# Side-chain swaps in a minibinder against a Nocardia MarR regulator

Target, a MarR family winged helix-turn-helix transcriptional regulator from Nocardia: MRETTAVEQITRAPIFMLFRVGDAARDAVEQSLDRYGLRGKDFRVLSYAGTGVFSQQDLSRVTGLDRTTMVAVIDRLERTGMAARERGDDRRTHVVVPTPKGLRTLKEAFAELEQVQDEFLAALSPTGKRAMETALTRLFTAHDPSCRPRDET

Starting design, a 93-residue minibinder: MEELDEIIEQIAEVSKKKKEAKGPPRERLSFAMLFLFFRLMDLLPGVSDEELYEFYRRLRRMFDRGDITKDTLRRLFSEYEEEREEREEEEEE

Modelled complex:
């Protein structure tokens, strides 16, 4: 019950399995997004920008991406015509706004990702999917940056 | 026309619920709003010019009554403007 148990406990631990399943989900999403010219981070940033008015700092907060990575993502979205930096109401901040091309691309990508998700979750019964959704909702609320108040500062 | 009205009513309902929501409920409502916008993008090309103009007027009234937020109005107005621009380009050919 000792060395093998320690290794087995680590590899069977829920948090370790979350990392591994998360990596697999990320890979499936990345593969499906490639033909749209989007990386997973691009898709996440564009998606949030599509839901409201976000500065670069807001997007970093809700996505959890650091500043350097966020700059690279936004630069790539601009180069590909998916988003633009615009001045906000105070003219001193910039917000990231999807272009019409960006919104059309996002719509198509979401439609394809629905199929990717269905295939990924096919190992679960309907009851298992509901239990997973409940558990993930609680964990997401507790840990994800997007669950912090956007305008509290 | 009836589908357009339904989408607009759903947008107002989601906007209202989103004002009071936080965490995953709020995020789900934000993405629900995005998908309603996608449905609108699919619907607007098929409505008449008169229906498109009434859509614009209804957006203004909803905002004035407080049924939708400024951010929601801005996005919906952008969809109206994109459809108007596309129709003008087609007519010039």
């Amino acid at each position: 019950m000792r060395e093998t148990t320690a290794v087995e406990q680590i590899t069977r631990a829920p948090i370790f399995m979350l990392f591994r399943v998360g990596d697999a989900a990320r890979d499936a999403v990345e593969q499906s997004l490639d033909r749209y010219g989007l990386r997973g981070k691009d898709f996440r940033v564009l998606s949030y920008a599509g839901t409201g008015v976000f500065s670069q700092q807001d997007l970093s907060r809700v996505t959890g991406l650091d500043r350097t990575t966020m700059v690279a993502v936004i630069d790539r979205l601009e180069r590909t015509g998916m988003a633009a930096r615009e001045r906000g109401d105070d003219r001193r901040t910039h917000v990231v706004v999807p272009t019409p091309k960006g919104l059309r691309t996002l719509k198509e990508a979401f439609a394809e990702l629905e199929q990717v998700q269905d295939e990924f979750l096919a190992a679960l019964s309907p009851t298992g999917k509901r239990a997973m959704e409940t558990a993930l909702t609680r964990l997401f609320t507790a840990h994800d940056p997007s669950c912090r108040p956007r305008d509290e500062t | 026309m009836e589908e357009l009205d339904e989408i607009i009513e759903q947008i107002a309902e989601v906007s209202k619920k989103k004002k009071e929501a936080k965490g995953p409920p709020r995020e789900r409502l934000s993405f629900a709003m995005l998908f309603l916008f996608f449905r609108l993008m699919d619907l607007l090309p098929g409505v008449s010019d008169e229906e498109l103009y009434e859509f614009y007027r209804r957006l203004r009234r909803m905002f004035d009554r407080g049924d939708i937020t400024k951010d929601t109005l801005r996005r919906l107005f952008s969809e109206y403007e994109e459809e108007r621009e596309e129709r003008e380009e087609e007519e010039e050919e």

The site lay mainly on two stretches of the target, S47 to V53 and the helix running from P100 to F110. Binder helix 2 spanned them, with F31, L34, F35, F38 and M41 forming a nonpolar face between the acidic E27 and D42. Binder helix 4 added contacts with target G50, V53 and P100. All structures and binding changes described here came from a computational model that judged predicted interfaces, and none was measured.

Swaps always refer to binder residues. Each variant was made from the current lead, initially the starting design, and compared with it.

Variant 1. F35→E + F38→V + D71→Q. Both phenylalanines had rested on target F110, F38 also met target L106 and K107, and D71 lay against target V53. Predicted binding was greatly reduced, and the swaps were dropped. The model found no reliable placement for the binder. Losing two aromatic rings and putting a charge beside a nonpolar patch was a plausible cause.

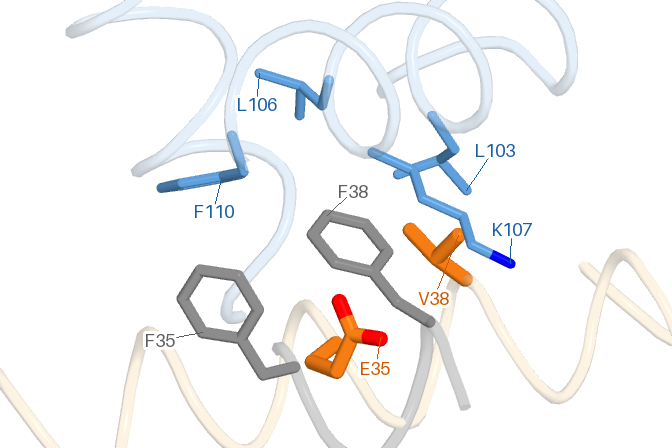
F38→V and F35→E near target L103, L106, K107 and F110, with old side chains gray, new ones orange and target residues blue. Only one of the repeated predictions is pictured each time, with dashes for its possible hydrogen bonds; some don't hold up in repeat predictions, and the text doesn't count them.

Variant 2. G23→M + F31→Q + F35→L. Loop residue G23 had no lasting partner, F31 covered target S47, Y48 and T51, and F35 met target F110. Predicted binding was essentially unchanged, so the starting design stayed. In a shifted pose, Q31 and L35 both touched target F110, while M23 grazed target C147. Neither ring appeared indispensable, though new contacts, including a hydrogen bond from binder Y53 to the target P98 backbone, may have compensated.

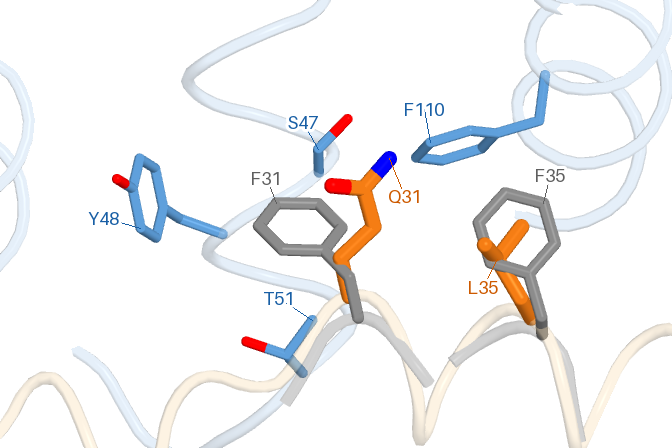
F31→Q and F35→L with target S47, Y48, T51 and F110.

Variant 3. R28→K + F31→I + F38→L. R28 had made no regular contact, whereas F31 sat on target S47, Y48 and T51, and F38 on target L106, K107 and F110. The variant came out far behind in the prediction and was discarded. No dependable pose emerged. Although each swap kept its charge or nonpolar character, branched side chains may have fitted poorly where flat rings had been.

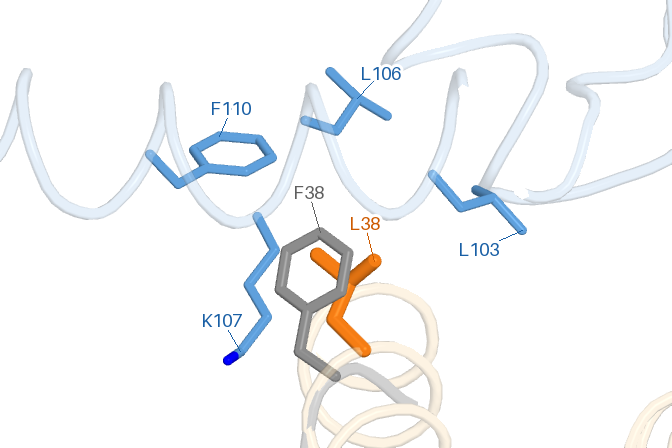
F38→L beside target L103, L106, K107 and F110.

Variant 4. S30→G. This helix 2 serine had leaned on target T51. The swap was predicted to improve binding, and the variant became the current lead. G30 only brushed T51, and binder L34 lost its contact with that same threonine. Glycine usually costs helix stability, so relief of crowding might have outweighed that cost, but the contacts did not themselves explain the gain.

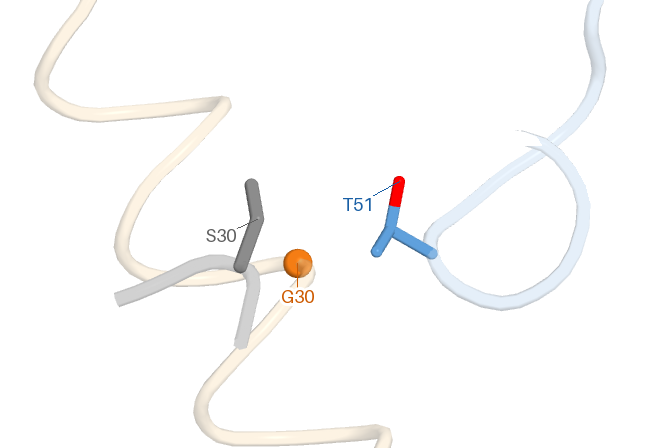
S30→G next to target T51.

Variant 5. P24→A + F38→L + D42→S. In the current lead, P24 had no consistent partner, F38 met target L106, K107 and F110, and D42 formed a salt bridge with that lysine. The combination was predicted to destabilize the complex severely and was not kept. The binder shifted, A24 reached target S146 and C147, and L38 retained the ring's neighbors, but S42 scarcely reached target K107. Both the broken salt bridge and the smaller residue at 38 could have contributed.

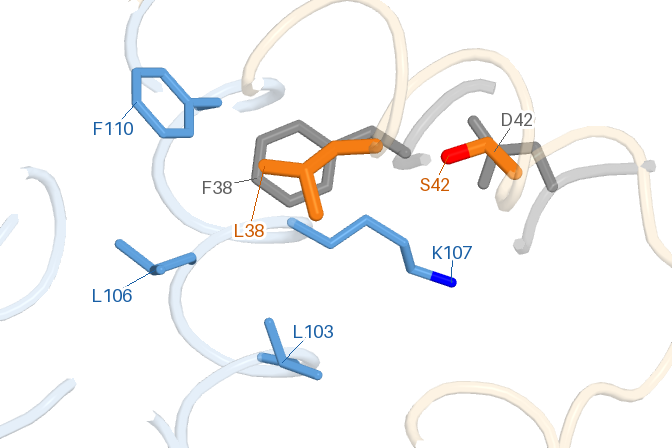
F38→L and D42→S with target L103, L106, K107 and F110.

Variant 6. F31→Y + M41→K. F31 had contacted target S47, Y48 and T51, while M41 lay across target L103, R104 and K107. Predicted binding fell sharply, leaving the current lead in place. Y31 exchanged target Y48 for F110, and K41 held no lasting contact. A lysine facing two positive target residues was probably repelled, though its effect could not be separated from that of the added hydroxyl.

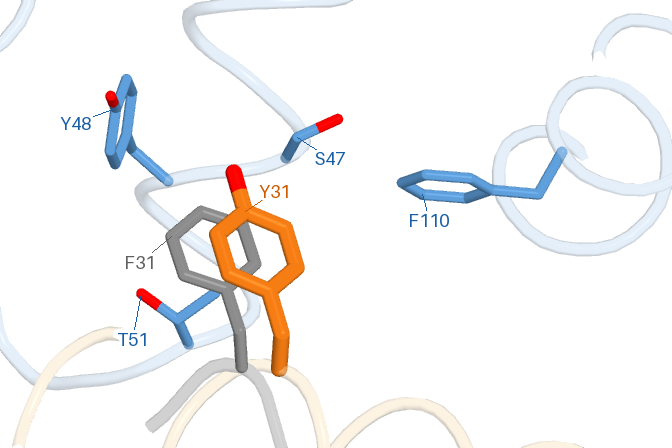
F31→Y among target S47, Y48, T51 and F110.

Variant 7. P24→A + G30→R + R75→Q. P24 had lacked a regular contact and G30 grazed target T51. R75, on helix 4, hydrogen-bonded to the target G50 backbone and touched target L103. This set came out behind in the prediction and was dropped. The pose moved, bringing A24 to target T137, F140 and T141, and R30 against target Y48, T51 and F54, while Q75 kept the backbone bond. Making room for arginine at 30 may have displaced the helix from a better position.

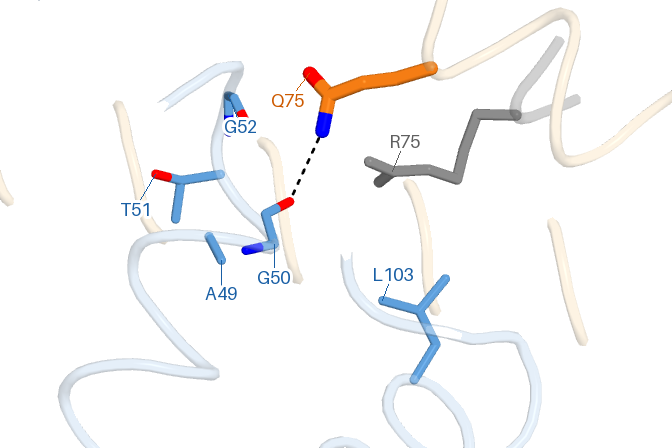
R75→Q with target A49, G50, T51, G52 and L103.

Variant 8. P24→E + L34→F + E82→L. P24 had no fixed partner, L34 fitted against target G50 and L106, and E82 touched target P100 while pairing with target R104. Together the swaps were predicted to impair binding heavily, and none was retained. The binder could not be placed with confidence. A ring may have been too bulky at 34, and leucine at 82 could not form a salt bridge.

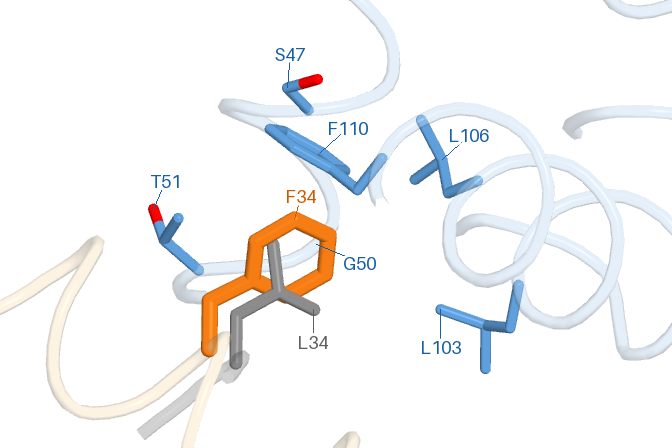
L34→F amid target S47, G50, T51, L103, L106 and F110.

Variant 9. F38→L. The helix 2 ring had lain against target L106, K107 and F110. Alone, this swap left the design far behind in the prediction, so F38 stayed. L38 still touched target K107 and F110 but met L103 in place of L106. Nonpolar character was apparently insufficient without the ring's size and flat face. This swap could also account for much of the loss in variants 3 and 5.

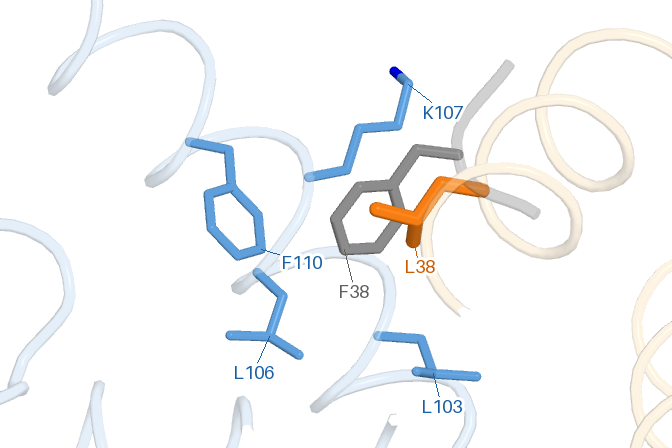
F38→L facing target L103, L106, K107 and F110.

Variant 10. E27→L. Early in helix 2, E27 had both rested on target Y48 and hydrogen-bonded to it. The prediction was about level, and the current lead was kept. L27 preserved the packing without the bond, and binder K70 gained a salt bridge with target D89. The hydrogen bond probably added little, as is common where water competes, or else the new contacts offset its loss.

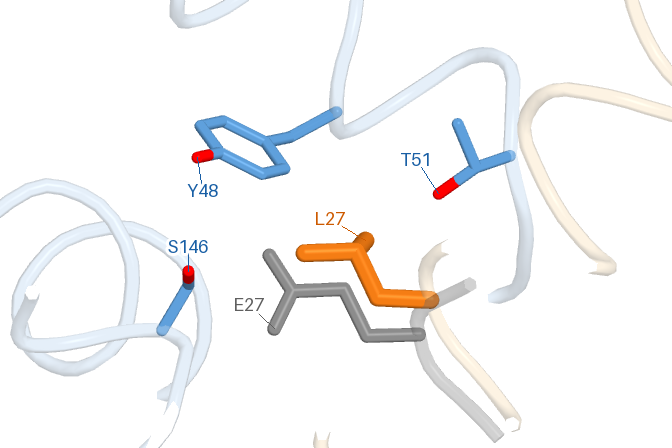
E27→L near target Y48, T51 and S146.

Variant 11. F35→W + D42→M + D71→S. F35 had touched target F110, D42 paired with target K107, and D71 met target V53. A large drop in predicted binding ruled the variant out. With no trustworthy pose, the cause stayed uncertain. As in variant 5, the salt bridge from position 42 was removed, but again alongside other changes.

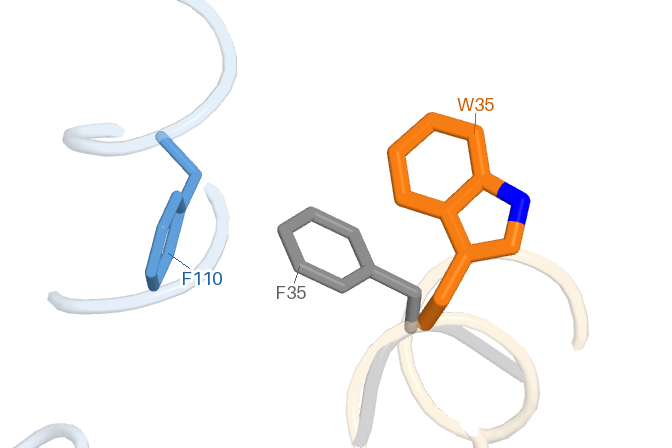
F35→W beside target F110, with the variant laid onto the earlier design's pose.

Variant 12. L76→F. This helix 4 leucine had made no sustained contact with the target. Predicted binding was about the same, and the swap was not carried forward. F76 also stayed off the interface, yet the pose shifted: binder D49 gained a salt bridge with target R104, while binder K18 and R75 lost hydrogen bonds to the target backbone. These indirect changes may have canceled out.

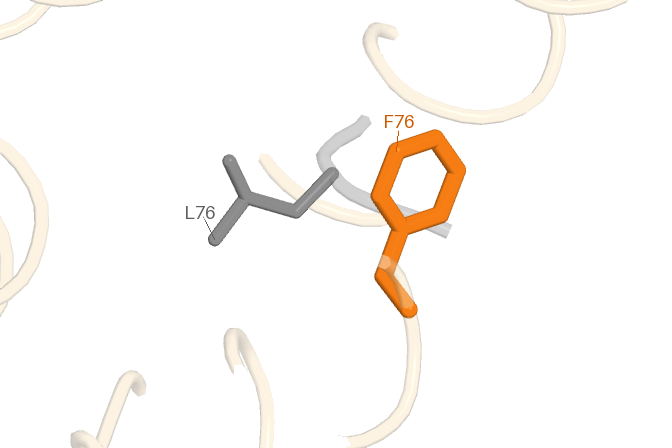
L76→F, with the old binder laid onto the new pose and no target residue near enough to draw.

Variant 13. F38→D + M41→D + R75→D. Between them, F38 and M41 had covered target L103, R104, L106, K107 and F110, while R75 engaged target L103 and the G50 backbone. The swaps were predicted to destabilize the complex greatly and were rejected. No credible bound arrangement was found. Despite the target's nearby positive charges, short acidic side chains probably could not replace nonpolar packing, and they are costly to bury.

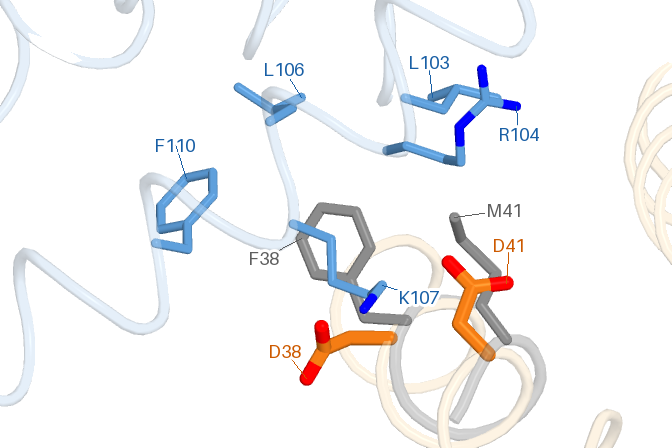
F38→D and M41→D with target L103, R104, L106, K107 and F110, the variant laid onto the earlier design's pose.

Variant 14. F35→W + R75→V + E82→L. F35 had met target F110, R75 reached target G50 and L103, and E82 sat on target P100 with a salt bridge to target R104. Predicted binding was reduced, and the current lead stood. W35 still contacted F110, but V75 only skimmed target L103, and L82 hardly reached P100 or R104. Losing two polar links from helix 4 seemed the likeliest explanation.

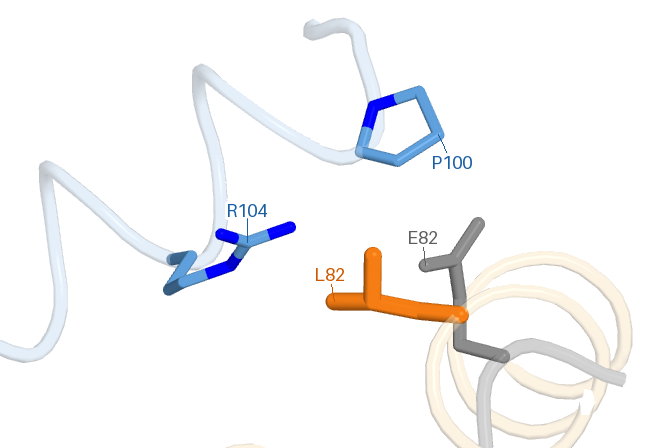
E82→L next to target P100 and R104.

Variant 15. L34→Y. Midway along helix 2, the leucine had nestled against target G50 and L106. This single swap was predicted to impair binding severely and was discarded. The model gave no reliable pose. Packing against a glycine brings a side chain close to the target backbone, so there was probably little room for a ring, a reading that also fitted variant 8.

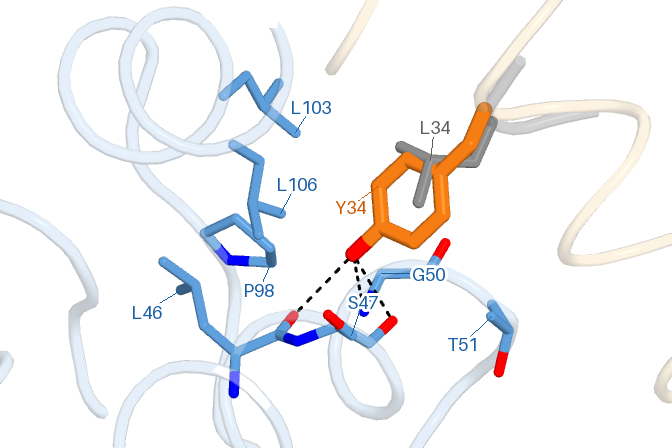
L34→Y among target S47, G50, T51, L103 and L106.

Variant 16. F37→Q + E79→L. F37 on helix 2 had no persistent contact, and E79 on helix 4 just reached target L103. The pair came out ahead in the prediction and became the current lead. Both new residues lightly touched L103, and Q37 also grazed target G50. Elsewhere, binder F38 gained target L103, and binder R75 gained hydrogen bonds to the backbone of target A49 and G52. Either swap, or both, may have helped these neighbors settle more closely.

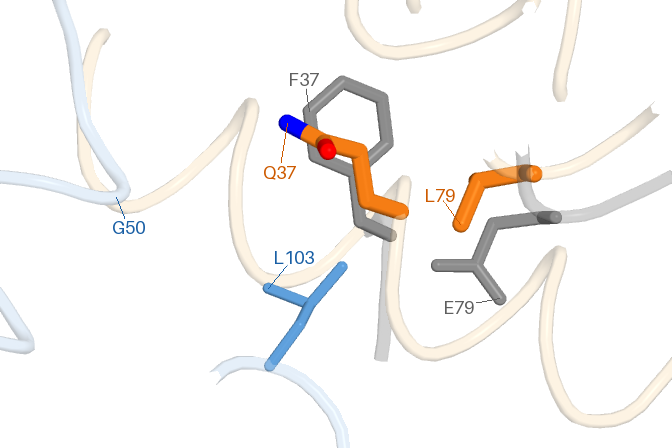
F37→Q and E79→L with target G50 and L103.

Variant 17. L40→V + M41→V + E82→D. L40 had no regular partner, M41 spanned target L103, R104 and K107, and E82 paired with that arginine. Predicted binding was improved, and all three swaps were kept. V40 stayed off the interface, V41 touched only target R104, and D82 held the salt bridge while contacting target P100. Binder L34 gained target S47 and T51, although binder F31 lost S47. Shorter side chains perhaps allowed a snugger fit, but no swap could be credited individually.

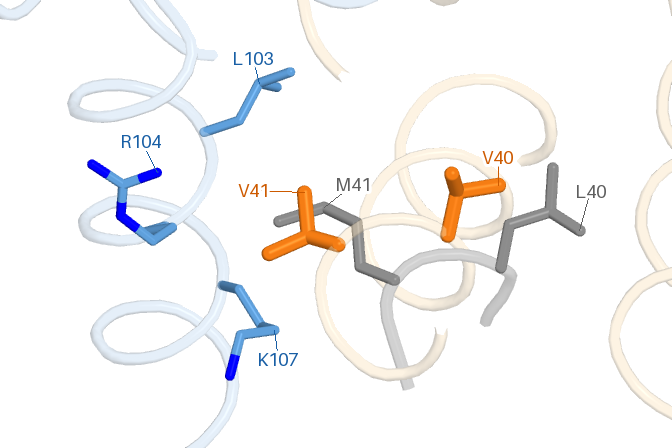
M41→V and L40→V near target L103, R104 and K107.

The best design overall was variant 17, which carried S30→G + F37→Q + L40→V + M41→V + E79→L + E82→D. It came out far ahead of the starting design in the prediction, with a confidently modelled interface.

Final sequence: MEELDEIIEQIAEVSKKKKEAKGPPRERLGFAMLFLQFRVVDLLPGVSDEELYEFYRRLRRMFDRGDITKDTLRRLFSLYEDEREEREEEEEE

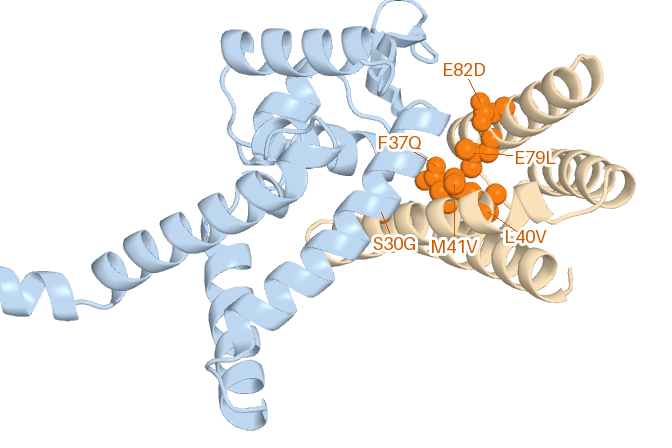
The final complex, with the target pale blue, the binder pale orange and side chains that differ from the start as orange spheres.

Against this target, the predictions favored a closely fitted nonpolar center on binder helix 2. The clearest evidence was for phenylalanine at 38, lying across target L103, L106, K107 and F110, and leucine at 34, between target G50 and L106. Glycine was preferred to serine at binder position 30, opposite target T51. Other binder positions had more latitude: 27 accepted leucine, and 31 and 35 accepted glutamine and leucine in one combination.

Around that center, the favored design paired binder D42 with target K107 and binder D82 with target R104, while binder R75 and Q37 hydrogen-bonded to the target backbone around G50. Binder V41 and L79 supplied nonpolar packing along target P100 to R104. These preferences were less certain because they came from combined swaps.

The predictions argued most directly against shrinking binder residue 38 or putting an aromatic ring at 34. They also disfavored combinations that placed a charge at 41, removed the acid at 42 or 82, or replaced the arginine at 75.